Reading an Antibody Interface on a Rhodanese Domain, One Replacement at a Time

How does a binder grip a surface where opposite charges sit almost side by side? The site here is mostly helical. Asp55, Asp58, Glu61 and Asp65 offer negative charge, but Arg62 sits among them, and Lys37, Lys99 and Lys100 add more positive charge nearby. Around these lie small, less polar spots such as Ile51, Pro52 and Gly102. A binder has to match each charge with its opposite and still fit closely.

The target is a rhodanese domain-containing protein from Neocallimastigaceae. The binder is an antibody Fv, with its heavy chain marked H: and its light chain L:; residues without a prefix belong to the target. Numbering simply runs along each chain and follows no antibody scheme. Structures and outcomes alike are computed, not measured: each reported effect rests on how a structure prediction model scores the interface.

Target sequence: MGNLISGISNDDRISCEEYNEILKSNKPHVLIDVRPKGAFQAGALENAINIPKADLVDNVERIQDLLKKKAEEVNENEVPLYLICRSGITSSLSIPILKKQGIISKDVKGGLLEWKSKINPQFPI

Starting binder: VH: EVKLQESGPSLVKPSQTLSLTCSVTGDSVTSGAWSWIRQFPGNRLEYMGFVYHDGETYYNPSLKSRISITRDTSKNQYYLDLNSVTTEDTAVYYCANRRSDYWGQGTTVTVSS VL: DIELTQSPATLSVTPGNSVSISCRASQSLLRINGLNQLFWYQQKSHESPRLLIKYASTLESGIPSRFSGSGSGTDFTLSINSVETEDLAVYFCQQSVDINRTFGGGTKLEIK

The two are predicted to dock like this:
């Protein structure tokens, strides 16, 4: 389970089905794919920005700027940040890393493997 | 240990493009984020922009139409191009990592006729 | 742009005495997690800046313990306890709460 890290709970995660509804409803958000560059280039969700877990801290201001700009586009105070990886492990570990930097996020439980299984069988992973 | 070293011309004429190179050893320009910072006569410091692990950039709005930061991952270098310079661009130019705990020595660039 | 105002612009001190340098921000540098995005740098003559203090109060590795930082929100202080002659430098504050990072104007510390 990806909950061995202090501060991670099921409230910090959304299902692939929930994330698919966010996409279908065109709800404003930012999606970050925390996989290595090579994995991302081999296949990724179209709306995802690739920031590998190891680079998250160096991209904190960039992430905040992306969130700020998205919120301004829709006249909201804030928008959610979602993380995704291959299986949900790396993304769940990334939640507390970002929280330590003052950035609140949730991840997509089960990652792209579950996405392929439940949502898009043609997804290239 | 991470080391950064600036190189490029020390004198540039007004209206030309200022081009500088930062050579990085001890770390990869394909991870983290890398910046250009300049220091004007009178000590004022200004962040010019960043290039990130994926090649995306952020530029100071005051420079946005004139600045370009790029990289060559095979040489482990990143670059500054500043177009249409004026005498107000005379400064010491530094490269630094994003945390700004590693800086180059700085290179003085004078913009003069 | 977030403006950082340092005071005083110049400070003269006798070795062994203590000094404080102020940095005031035009808006809060406090991130939602309680971490201030304020950093202090030292620049000696003919050198590049050197990071001293992270997140307003955390001493960078290798920096002497006579340096300390305090404050939160918009008001911050760099303190040097028992100043030494090697502390002759210009000191800068810098904010990273915004992707458009800015520096303070600097405080020149002179030794009497």
């Amino acid at each position: 389970m990806g909950n061995l890290i202090s501060g991670i709970s099921n409230d910090d995660r959304i299902s692939c089905e929930e994330y698919n509804e966010i996409l279908k409803s065109n709800k404003p958000h930012v999606l970050i794919d925390v996989r290595p560059k090579g994995a991302f280039q081999a296949g990724a969700l179209e709306n995802a920005i690739n920031i590998p877990k190891a680079d998250l801290v160096d991209n904190v201001e960039r992430i905040q700027d992306l969130l700020k700009k998205k919120a301004e586009e829709v006249n909201e105070n804030e928008v959610p940040l979602y993380l995704i990886c291959r299986s949900g492990i790396t993304s769940s570990l990334s939640i507390p890393i970002l929280k330590k930097q003052g950035i609140i996020s949730k991840d997509v439980k089960g990652g792209l493997l579950e996405w392929k299984s439940k949502i898009n069988p043609q997804f290239p992973i | 240990e991470v080391k950064l070293q600036e190189s490029g011309p020390s004198l540039v004429k007004p209206s030309q493009t200022l081009s500088l190179t930062c050579s990085v050893t001890g770390d990869s320009v394909t991870s983290g984020a890398w910046s250009w910072i300049r220091q004007f006569p009178g000590n004022r410091l200004e962040y010019m922009g960043f290039v990130y692990h994926d090649g995306e950039t952020y530029y100071n709005p005051s420079l946005k139409s004139r600045i370009s930061i790029t990289r060559d991952t095979s040489k482990n270098q990143y670059y500054l191009d500043l177009n249409s310079v004026t005498t107000e661009d005379t400064a010491v130019y530094y490269c630094a990592n994003r945390r700004s705990d590693y800086w180059g020595q700085g290179t003085t660039v004078t913009v003069s006729s | 742009d977030i403006e950082l105002t340092q005071s005083p612009a110049t400070l003269s001190v006798t070795p062994g005495n203590s000094v404080s340098i102020s940095c005031r921000a035009s808006q809060s540098l406090l991130r939602i997690n309680g971490l201030n995005q304020l950093f202090w740098y030292q620049q000696k003559s003919h050198e590049s800046p050197r990071l001293l203090i992270k997140y307003a109060s955390t001493l960078e590795s290798g920096i002497p313990s006579r340096f300390s930082g305090s404050g939160s929100g918009t008001d911050f202080t760099l303190s040097i306890n028992s100043v030494e002659t090697e502390d002759l430098a210009v000191y800068f504050c810098q904010q990273s709460v915004d992707i458009n990072r800015t520096f303070g104007g600097g405080t020149k510390l002179e030794i009497k």

At the start, H:Asp54 pairs with Arg62, H:Arg98 and L:Arg101 pair with Glu61, and the backbone of H:Gly32 hydrogen-bonds to Asp55. Each trial below changes the running best, meaning the best design so far.

Trial 1. H:His53, in CDR-H2, packs against the target's Ile51, Pro52 and Asp55. The replacement is H:p.His53Asn. I'm tempted to drop it from the panel. Would that mean missing a better binder? Prediction: yes, keep it; it is expected to bind better. H:Asn53 hydrogen-bonds to Asp55 and Asn59 and still packs on Asp55, though the contacts with Ile51 and Pro52 go. A likely reason is that a small polar side chain suits these polar neighbors. This design becomes the running best.

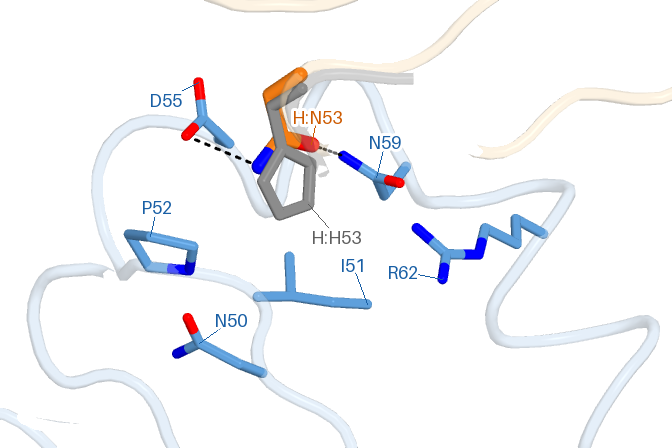
Close-up of H:p.His53Asn, with the old side chain gray, the new one orange and target residues, including Asp55 and Asn59, blue. Dashes in these pictures mark polar contacts in a single prediction; a bond that most other predictions lack is treated as absent in the text.

Trial 2. L:Ser96, in CDR-L3, only grazes the target's Glu61. The replacement is L:p.Ser96Lys, which brings a positive charge toward a negative one. Quick sanity check: gain, loss, or wash? Prediction: loss, and a large one. The model finds no docked arrangement it trusts, so there are no new contacts to read. Charge alone would favor lysine here, so the much larger side chain may be the problem. The running best stays.

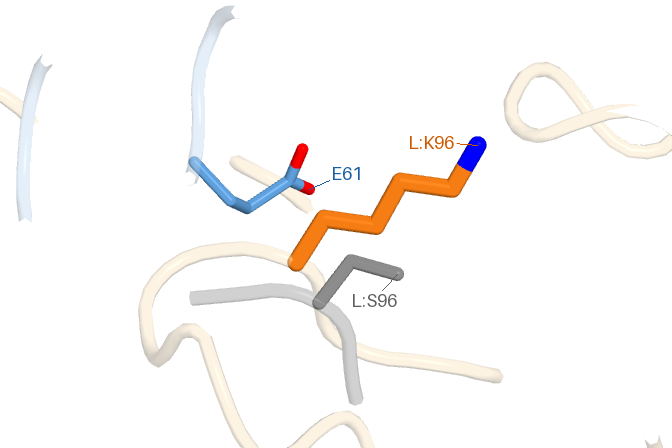
Close-up of L:p.Ser96Lys beside the target's Glu61.

Trial 3. Three replacements arrive together. H:p.Gly32Leu, in CDR-H1, alters the residue whose backbone hydrogen-bonds to Asp55. H:p.Glu56Leu, in CDR-H2, alters one that packs on Arg62. L:p.Tyr55Ile, in CDR-L2, alters one lightly touching Gln101. How is binding affected by the set? Prediction: negatively, and severely. No reliable pose emerges. One plausible contributor is the loss of H:Glu56's negative charge beside Arg62, but the trial cannot separate the three. The running best is unchanged.

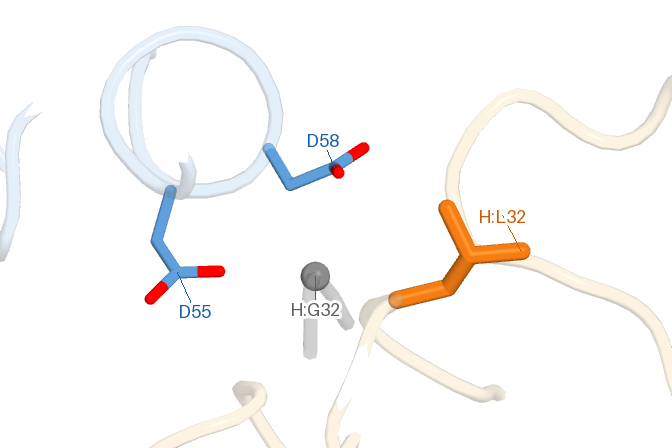
Close-up of H:p.Gly32Leu, laid onto the earlier design's pose, near the target's Asp55 and Asp58.

Trial 4. Another trio: H:p.Ser31Leu, in CDR-H1, where serine barely reaches Asp55; H:p.Tyr52Leu, in CDR-H2, where tyrosine packs on Asn59 and Arg62; and L:p.Arg101Gln, in CDR-L3, where arginine forms a salt bridge with Glu61. If we swap in this variant, does the binder hold onto the target any differently? Prediction: yes, it loses hold by a wide margin. Its placement on the target cannot be trusted. Glutamine carries no charge to pair with Glu61, which may contribute, though the blame stays shared. The running best carries on.

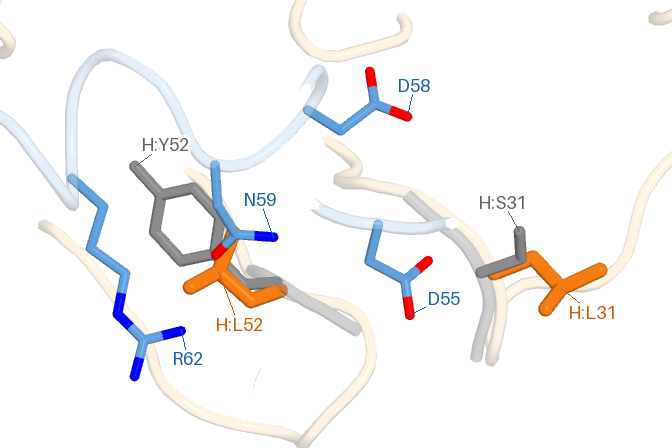
Close-up of H:p.Tyr52Leu and H:p.Ser31Leu, laid onto the earlier design's pose, with the target's Asp55, Asp58, Asn59 and Arg62.

Trial 5. L:Ile32, in CDR-L1, makes slight contact with the target's Gly102. The replacement, L:p.Ile32Leu, exchanges one greasy side chain for another of the same size. After it, how well does this binder bind? Prediction: probably about as well as before. L:Leu32 touches Gly102 just as lightly. Similar size and polarity probably explain the similar result. The running best keeps isoleucine.

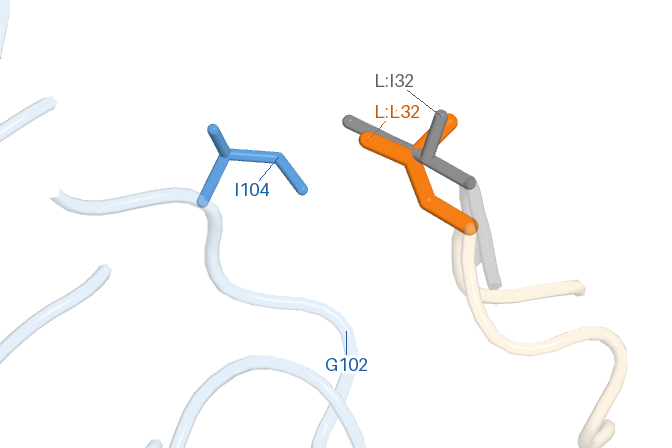
Close-up of L:p.Ile32Leu near the target's Gly102 and Ile104.

Trial 6. H:Arg98, in CDR-H3, looks busy: it forms salt bridges with Asp58 and Glu61, packs on Asp58, and hydrogen-bonds to the backbone of Val57 and Asp58. H:p.Arg98Gly removes all of that side chain. Alongside it come L:p.Leu30Arg, at a CDR-L1 position with no steady target contact, and L:p.Ile32Leu again. Claim: this variant and the running best bind the target about equally. True or false? Prediction: false; the variant binds far better. Yet H:Gly98 and L:Arg30 make no steady contact, and L:Leu32 still only brushes Gly102. The listed contacts do not explain the gain. Since L:p.Ile32Leu alone made little difference, the gain probably involves one or both of the other replacements, but which is unresolved. All three enter the running best.

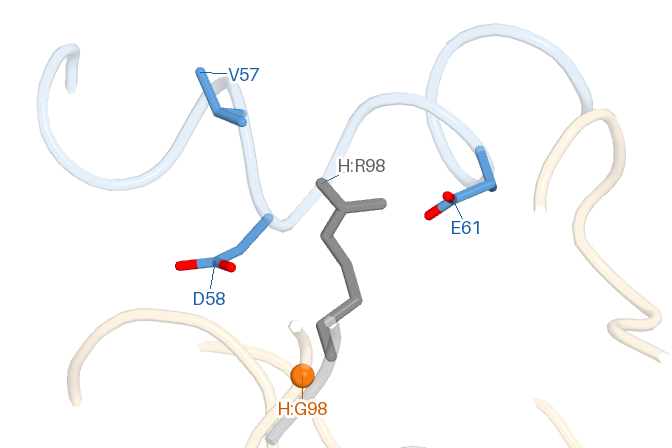
Close-up of H:p.Arg98Gly near the target's Val57, Asp58 and Glu61.

Trial 7. In CDR-H2, H:Tyr52 and H:Glu56 both pack on Arg62. The replacements are H:p.Tyr52Phe, H:p.Glu56Asp and, in CDR-L1, L:p.Asn36Ser, at a position with no steady target contact. I'm tempted to drop this trio from the panel. Would that mean missing a better binder? Prediction: yes, keep it; it should bind better. H:Phe52 still packs on Arg62, H:Asp56 adds a salt bridge to that arginine, and L:Leu32 now packs on Gly102. The new pairing of opposite charges may help, although the trial does not isolate it. All three replacements are carried forward.

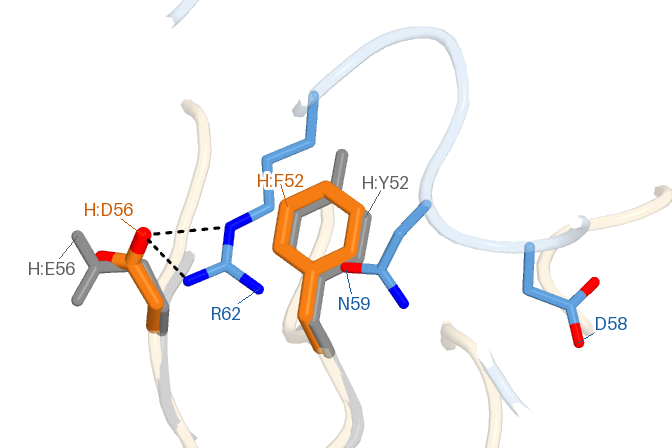
Close-up of H:p.Tyr52Phe and H:p.Glu56Asp near the target's Asp58, Asn59 and Arg62.

Trial 8. Here H:p.Phe52Leu changes the ring packed on Arg62, H:p.Asp54Asn changes a salt-bridge partner of the same arginine, and L:p.Arg101Ser changes the partner of Glu61. Quick sanity check: gain, loss, or wash? Prediction: loss, again a large one. The modelled complex is too uncertain to show what the new residues touch. Two charged partners become neutral, a reasonable suspect, but the ring is lost too. The running best stands.

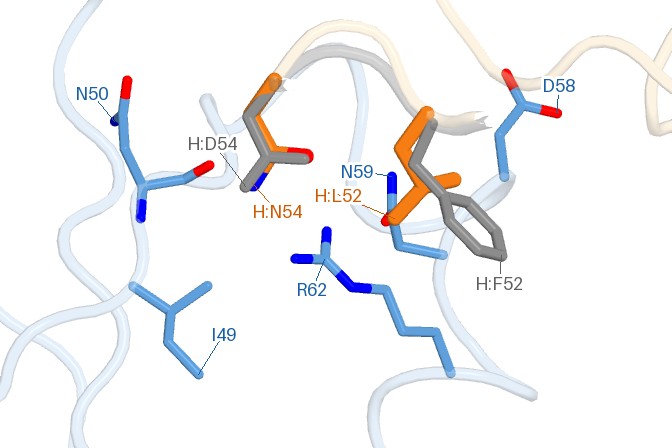
Close-up of H:p.Phe52Leu and H:p.Asp54Asn, laid onto the earlier design's pose, with target residues including Asn59 and Arg62.

Trial 9. H:p.Gly32His revisits the residue whose backbone bonds to Asp55. H:p.Arg99Lys, in CDR-H3, keeps a positive charge where arginine forms a salt bridge with Asp58. L:p.Tyr55Phe removes a hydroxyl from a residue that slightly touches Gln101. How is binding affected? Prediction: negatively, by a large amount. No dependable pose results. Histidine is much bulkier than glycine, so crowding at H:32 is possible, but the trial leaves the cause open. Nothing is carried forward.

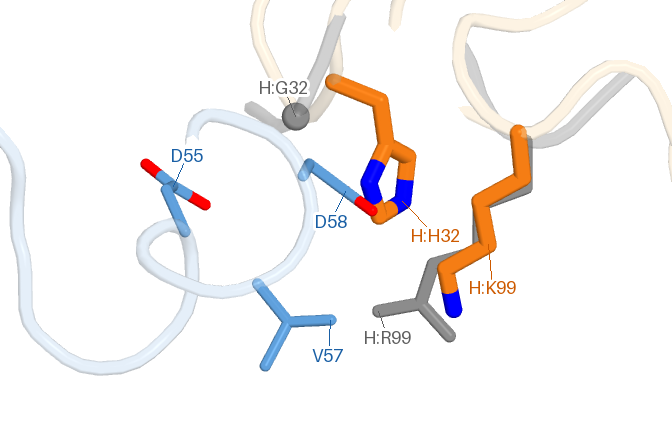
Close-up of H:p.Gly32His and H:p.Arg99Lys near the target's Asp55, Val57 and Asp58.

Trial 10. H:Asn53 now hydrogen-bonds to Asn59 and to the backbone of Asn50, and packs on Asp55. The replacements are H:p.Asn53Leu, H:p.Arg99Trp, at the partner of Asp58, and L:p.Asp98Tyr, in CDR-L3, where aspartate barely meets Glu61. If we swap in this variant, does the binder hold onto the target any differently? Prediction: yes, it loses hold, and badly. The model cannot place it with confidence. Leucine's side chain cannot hydrogen-bond and tryptophan carries no positive charge; either could matter. The running best remains.

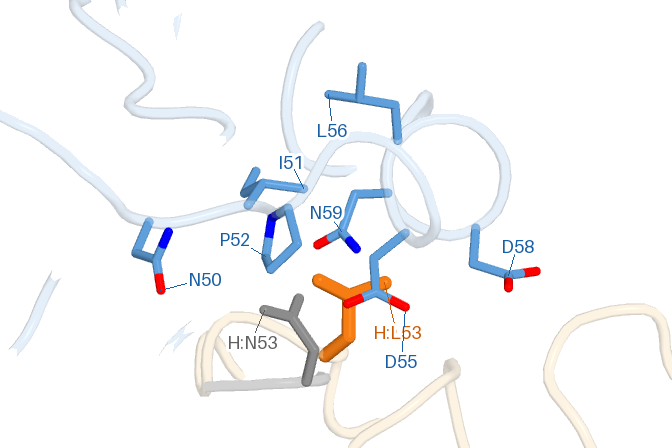
Close-up of H:p.Asn53Leu, laid onto the earlier design's pose, with target residues including Asn50, Asp55 and Asn59.

Trial 11. One replacement this time: H:p.Phe52Ala, which trims away the ring packed on Arg62. After it, how well does this binder bind? Prediction: probably far less well than before. Confidence in the pose collapses. With nothing else changed, the loss traces to this position, and the likeliest reason is the missing bulk of the aromatic ring. Phenylalanine stays in the running best.

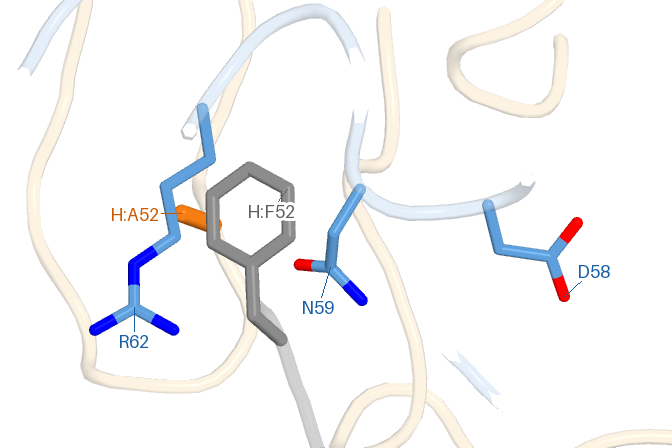
Close-up of H:p.Phe52Ala near the target's Asp58, Asn59 and Arg62.

Trial 12. H:p.Ala33Val enlarges a CDR-H1 residue that lightly touches Asp58. H:p.Phe52Tyr restores the starting ring. L:p.Ile99Tyr, in CDR-L3, replaces a residue packed on Glu61, Arg62 and Asp65. Claim: this variant and the running best bind the target about equally. True or false? Prediction: false; the variant binds far worse. Again no pose is trustworthy. Tyrosine served at H:52 in earlier running bests, so the added size at H:33 or L:99 may matter more, but that is only an inference. The running best holds.

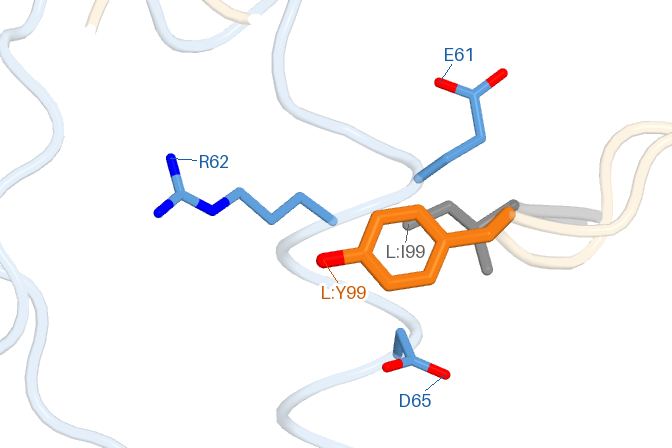
Close-up of L:p.Ile99Tyr near the target's Glu61, Arg62 and Asp65.

Trial 13. H:p.Asn53His restores the starting residue in place of the one bonded to Asn50 and Asn59. H:p.Arg99Met alters the partner of Asp58, and L:p.Leu32Phe alters the residue packed on Gly102. I'm tempted to drop this trio from the panel. Would that mean missing a better binder? Prediction: no, drop it; binding declines sharply. The docked pose is not credible. Methionine cannot supply the positive charge that faces Asp58, one possible cause among three. The running best is kept.

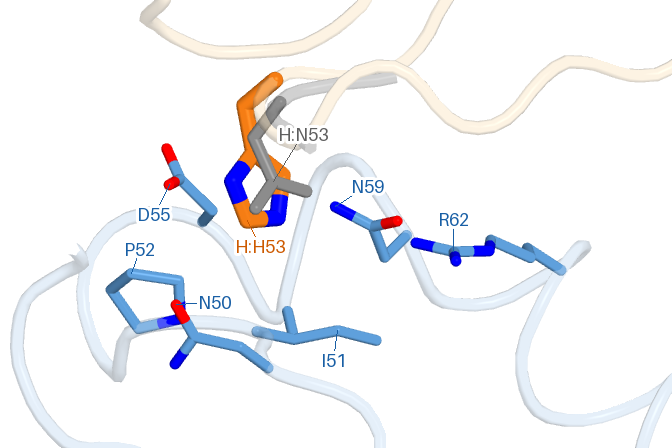
Close-up of H:p.Asn53His, laid onto the earlier design's pose, with target residues including Asn50, Asp55 and Asn59.

Trial 14. L:Ser96 returns, still grazing Glu61, and the replacement is L:p.Ser96Tyr. Quick sanity check: gain, loss, or wash? Prediction: loss, and a large one. L:Tyr96 also just grazes Glu61, while H:Arg99 and L:Arg31 both gain salt bridges with it. Those extra contacts do not explain the loss. Like lysine, tyrosine is far larger than serine, so poor tolerance of size is a fair guess. The running best does not change.

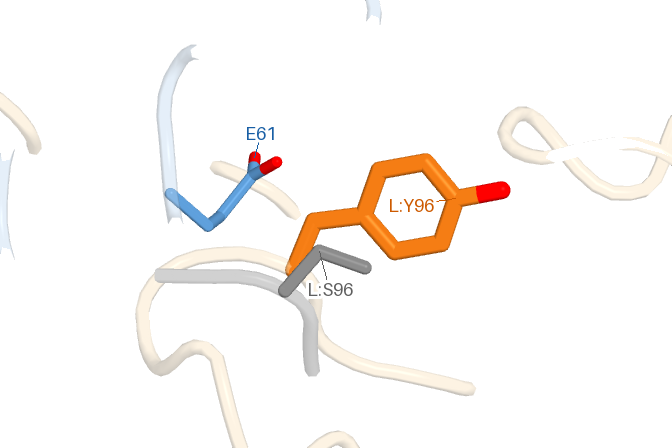
Close-up of L:p.Ser96Tyr beside the target's Glu61.

The overall best is therefore the design from trial 7, predicted to bind far better than the start. It carries H:p.Tyr52Phe, H:p.His53Asn, H:p.Glu56Asp, H:p.Arg98Gly, L:p.Leu30Arg, L:p.Ile32Leu and L:p.Asn36Ser.

Final binder: VH: EVKLQESGPSLVKPSQTLSLTCSVTGDSVTSGAWSWIRQFPGNRLEYMGFVFNDGDTYYNPSLKSRISITRDTSKNQYYLDLNSVTTEDTAVYYCANGRSDYWGQGTTVTVSS VL: DIELTQSPATLSVTPGNSVSISCRASQSLRRLNGLSQLFWYQQKSHESPRLLIKYASTLESGIPSRFSGSGSGTDFTLSINSVETEDLAVYFCQQSVDINRTFGGGTKLEIK

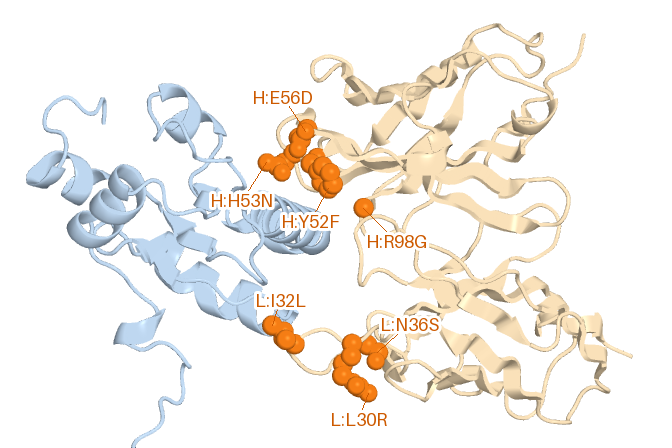
The whole final complex, target pale blue and binder pale orange, with side chains that differ from the start shown as orange spheres.

What does this target want from a binder? The predictions favor surrounding Arg62 with an aromatic ring at H:52 and acids at H:54 and H:56. The ring has the clearest support, since alanine alone fails there; leucine fails only in company. Neutral residues at H:54 and H:56 also appear only in failed groups. At H:53, small, polar asparagine is favored over histidine by a direct comparison, and leucine fares badly in a group.

For the acidic side, the predictions favor arginine at H:99 facing Asp58 and at L:101 facing Glu61. Every replacement tried at either position fails, but always alongside others. Even lysine at H:99 fails in a group, so positive charge may not be enough. H:98 is a caution: its arginine made many contacts, yet the design improved when glycine arrived with two other replacements.

Close fit matters as well. Keeping L:96 small is well supported, because two larger residues each fail alone. Glycine at H:32 and isoleucine at L:99 look worth keeping, on grouped evidence only. At L:32, leucine and isoleucine are nearly interchangeable, while phenylalanine is doubtful. L:Arg31 and L:Asn33 touch the target but were never varied, so their importance remains open. Above all, avoid adding bulk or removing charge on the strength of a contact list alone.